User: The target is a bacterial NUDIX domain-containing protein: MVARLNRLRWRLSRPLTVGVRLILVKGHAVLLIKHSYGRHWYLPGGGVKKGETLEEAARREALEEVGAMLGPLRLFGVYSNFIEHKSDHVVVFACEEFTLTPTRTREIEAVRSFDLDHLPDDLSPGTRRRLQEYLAGGPPAAGNW

The starting antibody Fv, numbered sequentially along each chain, is: VH: QVQLQESGPGLVAPSQSLSITCTVSGFSLKNSVINWVRQPPGKGLEWLGMIILDEKTYYNSALKSRLSISKDNSKSQVFLKMNSLHTDDTARYYCARQYRYKLEYWGQGTTLTVSS VL: DIVLTQSPASLSASVGETVTITCRASGNIDKRLAWYQQKQGKSPQLLVYSASNLADGVPSRFSGSGSGTQYSLKINSLQPEDFGSYYCQHVYSWPYTFGGGTKLEIK

Advisor: All structures here are computed, and every outcome is a prediction drawn from a modelled interface, not a measurement.

User: What do heavy N31D and Y99F do in the first trial?

Advisor: Predicted affinity increases, and this design becomes the template for further edits. Heavy D31 still rests against target L119, and its new negative charge forms a salt bridge with target R128. In CDR-H3, heavy F99 touches target H28, L116 and L135 as the tyrosine did, so those contacts need no hydroxyl. Heavy R100 also gains packing against target E96. The new bridge plausibly helps, but the edits are not tested separately.

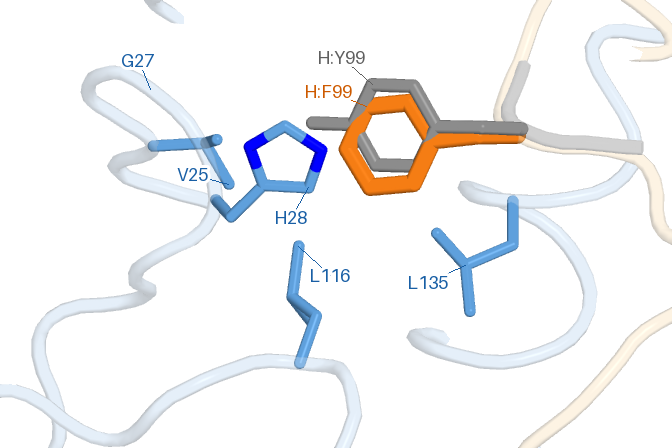
Heavy Y99F, with the old side chain gray, the new one orange, and target residues including H28, L116 and L135 blue. Throughout, dashed lines are the polar contacts of just the one model drawn; the text goes by what most predictions agree on, which may be fewer bonds.

User: What about heavy R97D?

Advisor: The predicted effect is strongly negative. Heavy R97 in CDR-H3 forms a salt bridge with target D117, and the variant has no reliable placement on the target. Reversing the charge probably turns attraction into repulsion.

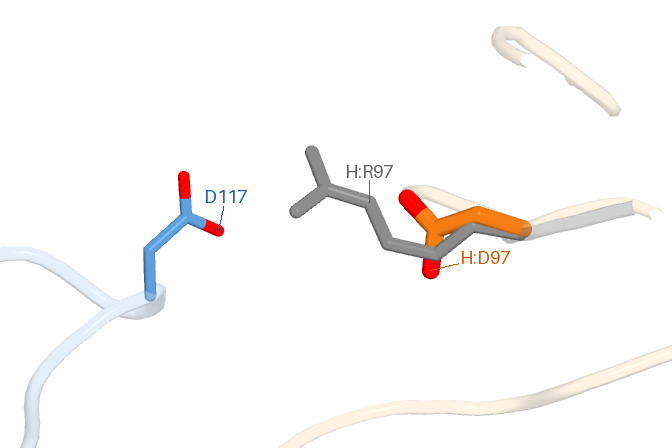
Heavy R97D laid onto the earlier design's pose, beside target D117.

User: How does heavy F99L fare?

Advisor: Predicted affinity is far lower. The ring lies against target H28, L116 and L135, whereas leucine leaves the binding mode uncertain. Hydrophobicity alone seems insufficient here, and the flat aromatic shape may matter.

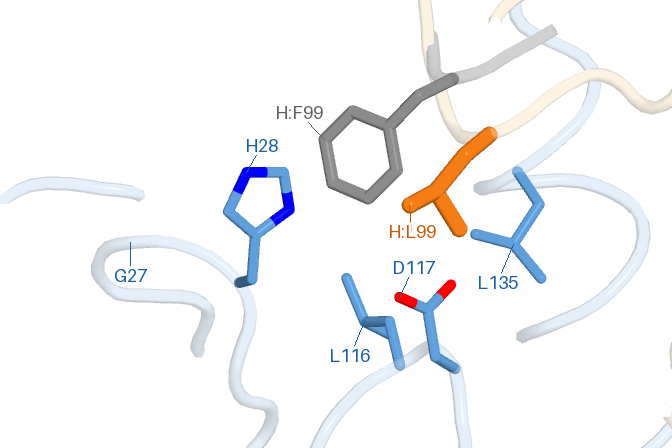
Heavy F99L with target H28, L116 and L135.

User: And heavy Y101R together with E104L?

Advisor: The modelled interface deteriorates sharply. In the template's CDR-H3, heavy Y101 covers target G137 and heavy E104 only grazes target H28. The variant cannot be placed dependably. Making the loop more positive near target R74 could be unfavorable, but neither edit can be singled out.

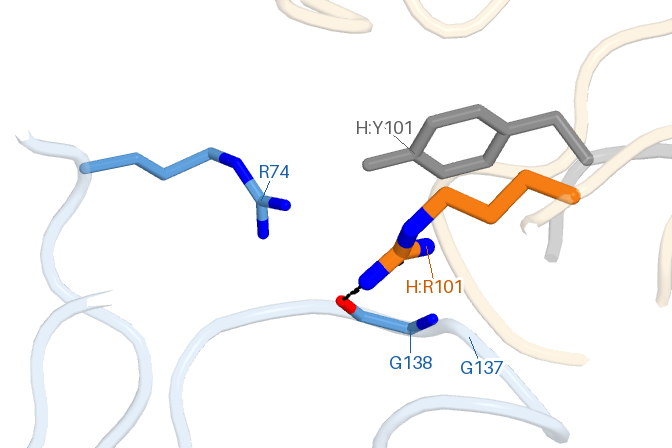
Heavy Y101R with target R74, G137 and G138.

User: What happens with heavy S28P?

Advisor: It is predicted to be beneficial and joins the template. Serine in CDR-H1 hardly reaches target D117, while proline sits against it. Heavy L53 gains contact with target E133, although heavy K30 loses its salt bridge to target D121. Closer packing, perhaps with a stiffer loop, appears to outweigh that loss.

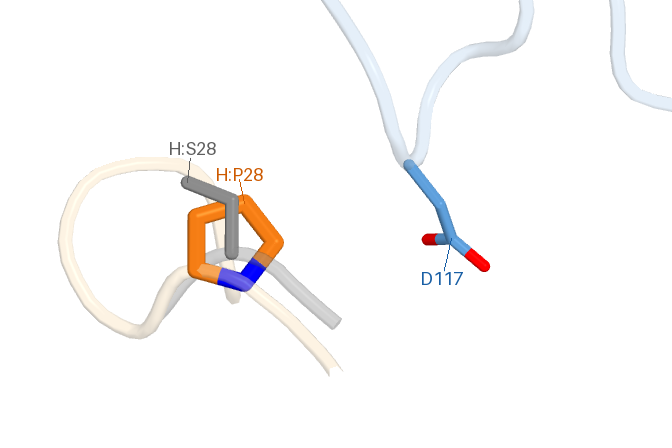
Heavy S28P beside target D117.

User: What comes of heavy K30A with F99Y?

Advisor: Predicted affinity decreases. Alanine removes a positive charge near target R128, but the backbone hydrogen bond from heavy K30 to target Q132 gives way to a faint touch. Heavy Y99 keeps the phenylalanine's partners, and heavy L53 loses target E133. The lost contacts may be responsible, though the restored hydroxyl could also contribute.

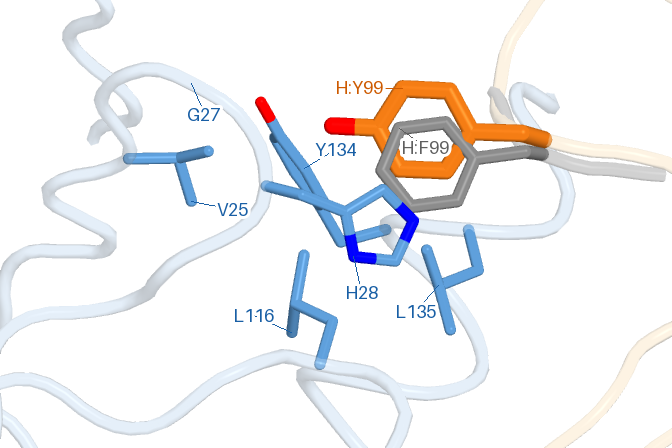
Heavy F99Y with target H28, L116, Y134 and L135.

User: How about heavy D54N and light R32S?

Advisor: The pair is predicted to be highly deleterious. Heavy D54 in CDR-H2 only brushes target Q132, and light R32 in CDR-L1 sits near the like-charged target R74. Removing that repulsion might be expected to help, yet no convincing complex emerges. The contacts do not explain this result.

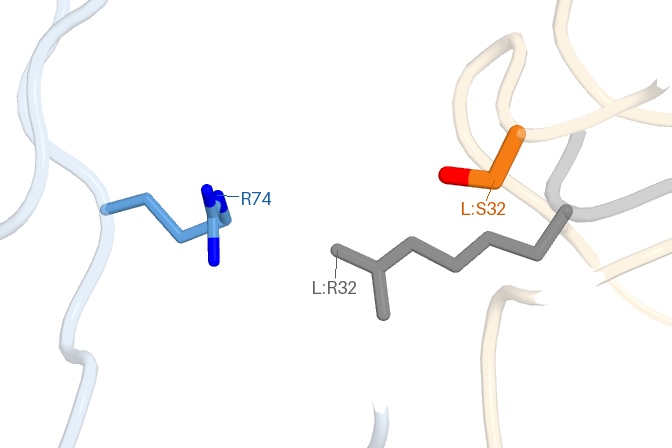
Light R32S beside target R74.

User: What does heavy D31Y do?

Advisor: Predicted affinity decreases steeply. Aspartate fits against target L119 and R128 and pairs with the arginine's charge. Tyrosine merely skims these residues and their neighbors, while heavy K30 loses its hydrogen bond to target Q132 and heavy I52 leaves target A136. A small acid seems to suit this site much better than a bulky neutral ring.

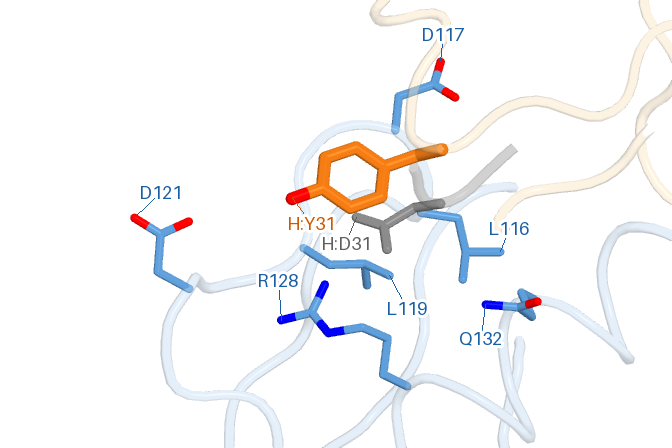
Heavy D31Y with target D117, L119, R128 and Q132.

User: And heavy P28Y combined with I52L?

Advisor: The modelled interface deteriorates greatly. Heavy Y28 trades contact with target D117 for packing and a hydrogen bond at target H118. In CDR-H2, heavy L52 meets target Q132 instead of A136. Heavy K30 regains its bridge to target D121, and heavy D31 adds contacts at target D117 and L119. However, heavy K30 loses its bond to target Q132, and heavy L53 loses target R129 and E133. The altered fit along that helix may cost more than the gains repay, with either edit a possible cause.

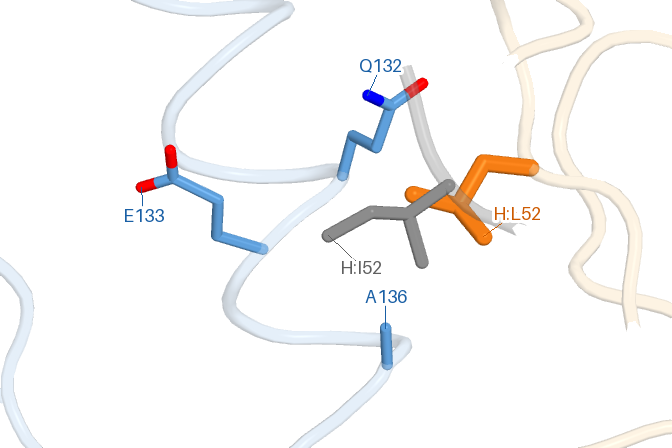
Heavy I52L with target Q132, E133 and A136.

User: What is the effect of heavy F99S?

Advisor: Predicted affinity is lower. Serine loses target L116 and scarcely reaches H28 and L135, consistent with the ring filling this patch. Heavy L53 also loses target E133, while light R32 gains a hydrogen bond to the target G138 backbone. Serine costs less than leucine did, so size alone cannot explain this position.

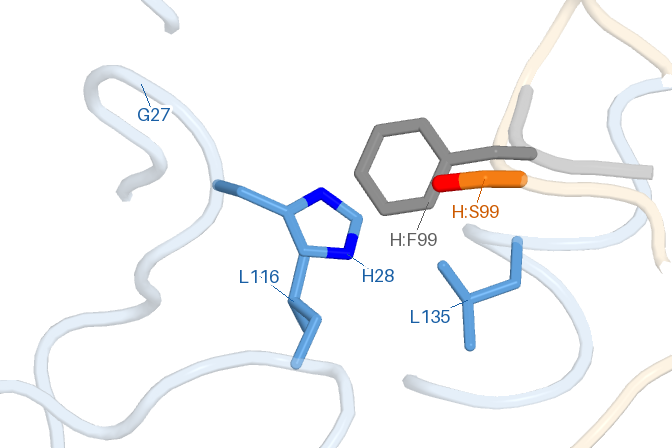
Heavy F99S with target H28, L116 and L135.

User: How does heavy I52K turn out?

Advisor: Its predicted effect is severely negative. Isoleucine rests on target A136, and with lysine there is no trustworthy bound arrangement. A long, charged side chain is probably hard to accommodate against that small nonpolar surface.

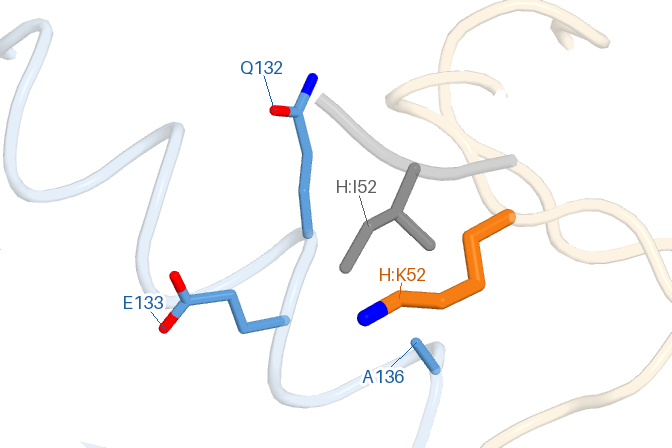
Heavy I52K with target Q132, E133 and A136.

User: What about heavy R100F?

Advisor: Predicted affinity is much lower. Phenylalanine preserves this CDR-H3 position's packing against target Y134 and its backbone hydrogen bond with target L135. It loses the salt bridge to target E96 and the hydrogen bond to Y134, and other heavy-chain contacts with target L119 and Q132 also disappear. Arginine's polar interactions appear to be worth more than relief from the nearby charge of target R74.

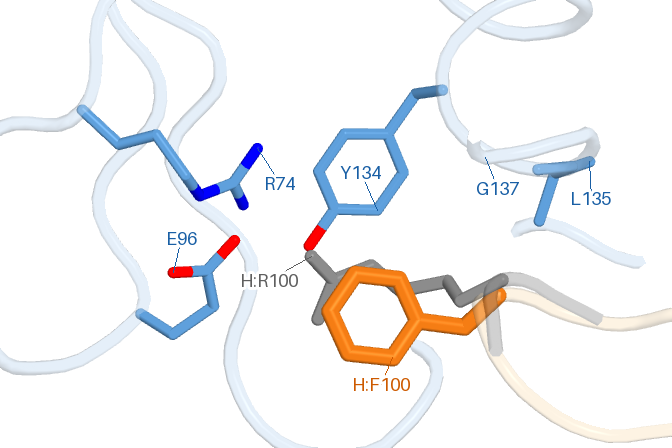
Heavy R100F with target R74, E96, Y134 and L135.

User: And heavy L53N?

Advisor: The modelled interface improves, and the edit enters the template. Leucine in CDR-H2 lies along target R129, Q132 and E133, with a backbone hydrogen bond to Q132. Asparagine gives up that packing but hydrogen-bonds to target Q132. Heavy D31 now bonds to Q132 too, and heavy I52 settles against target Q132 and E133. The polar side chain may let its neighbors fit the helix more closely.

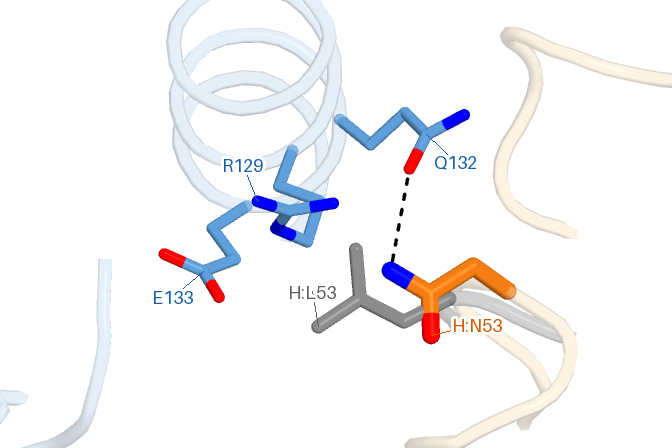
Heavy L53N with target R129, Q132 and E133.

User: What do heavy D31N and Y101P do together?

Advisor: They are predicted to be deleterious. Heavy N31 keeps target L119 but replaces the salt bridge to target R128 with a hydrogen bond. Heavy P101 loses target G137 and finds no stable partner. Hydrogen bonds from heavy N53 to target Q132 and heavy Q98 to target A136 vanish, though light Y96 gains one to target G138. Either the missing charge or a reshaped CDR-H3 could account for the decline.

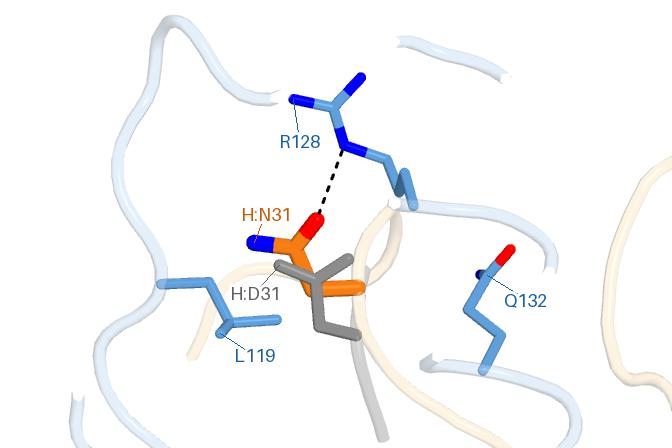
Heavy D31N with target L119, R128 and Q132.

User: How does heavy I52T fare?

Advisor: Predicted affinity decreases drastically. The template's isoleucine touches target Q132, E133 and A136, whereas the threonine variant finds no well-defined position. Threonine keeps the branching but is smaller and polar, suggesting that this site needs isoleucine's nonpolar bulk as well as its shape.

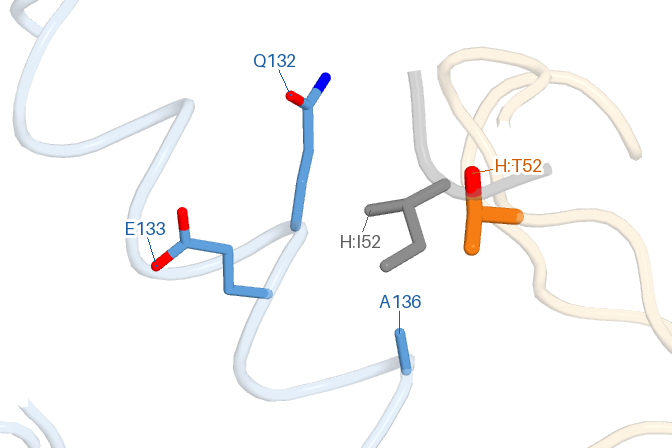
Heavy I52T with target Q132, E133 and A136.

User: Which design is best overall, and what does this target want from a binder?

Advisor: The best carries heavy S28P, N31D, L53N and Y99F, with predicted affinity far higher than at the start. Its sequence is: VH: QVQLQESGPGLVAPSQSLSITCTVSGFPLKDSVINWVRQPPGKGLEWLGMIINDEKTYYNSALKSRLSISKDNSKSQVFLKMNSLHTDDTARYYCARQFRYKLEYWGQGTTLTVSS VL: DIVLTQSPASLSASVGETVTITCRASGNIDKRLAWYQQKQGKSPQLLVYSASNLADGVPSRFSGSGSGTQYSLKINSLQPEDFGSYYCQHVYSWPYTFGGGTKLEIK

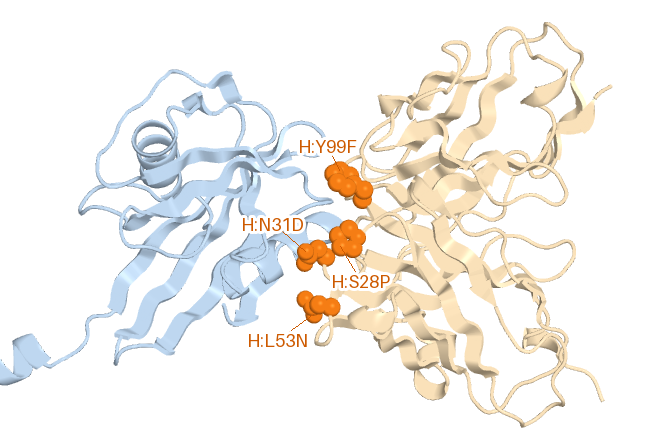
The whole final complex, with the target pale blue, the binder pale orange and side chains that differ from the start as orange spheres.

The predictions favor matched charges, with heavy D31 facing target R128, heavy R97 facing target D117, and heavy R100 reaching target E96 and Y134. They favor an aromatic ring at heavy 99 against target H28, L116 and L135, and proline at heavy 28 against target D117. Along the target helix bearing Q132, E133 and A136, they prefer isoleucine at heavy 52 beside a hydrogen-bonding asparagine at heavy 53. Heavy Q98 and light Y96 bond to the target A136 backbone, although no trial edits them.

The predictions argue against removing or reversing those paired charges, replacing the heavy 99 ring with leucine or serine, and putting a charged or small polar residue at heavy 52. Like charges near target R74 and R128 look like flaws, but every trial that removes one lowers predicted affinity, so weigh what else such a residue contributes before replacing it.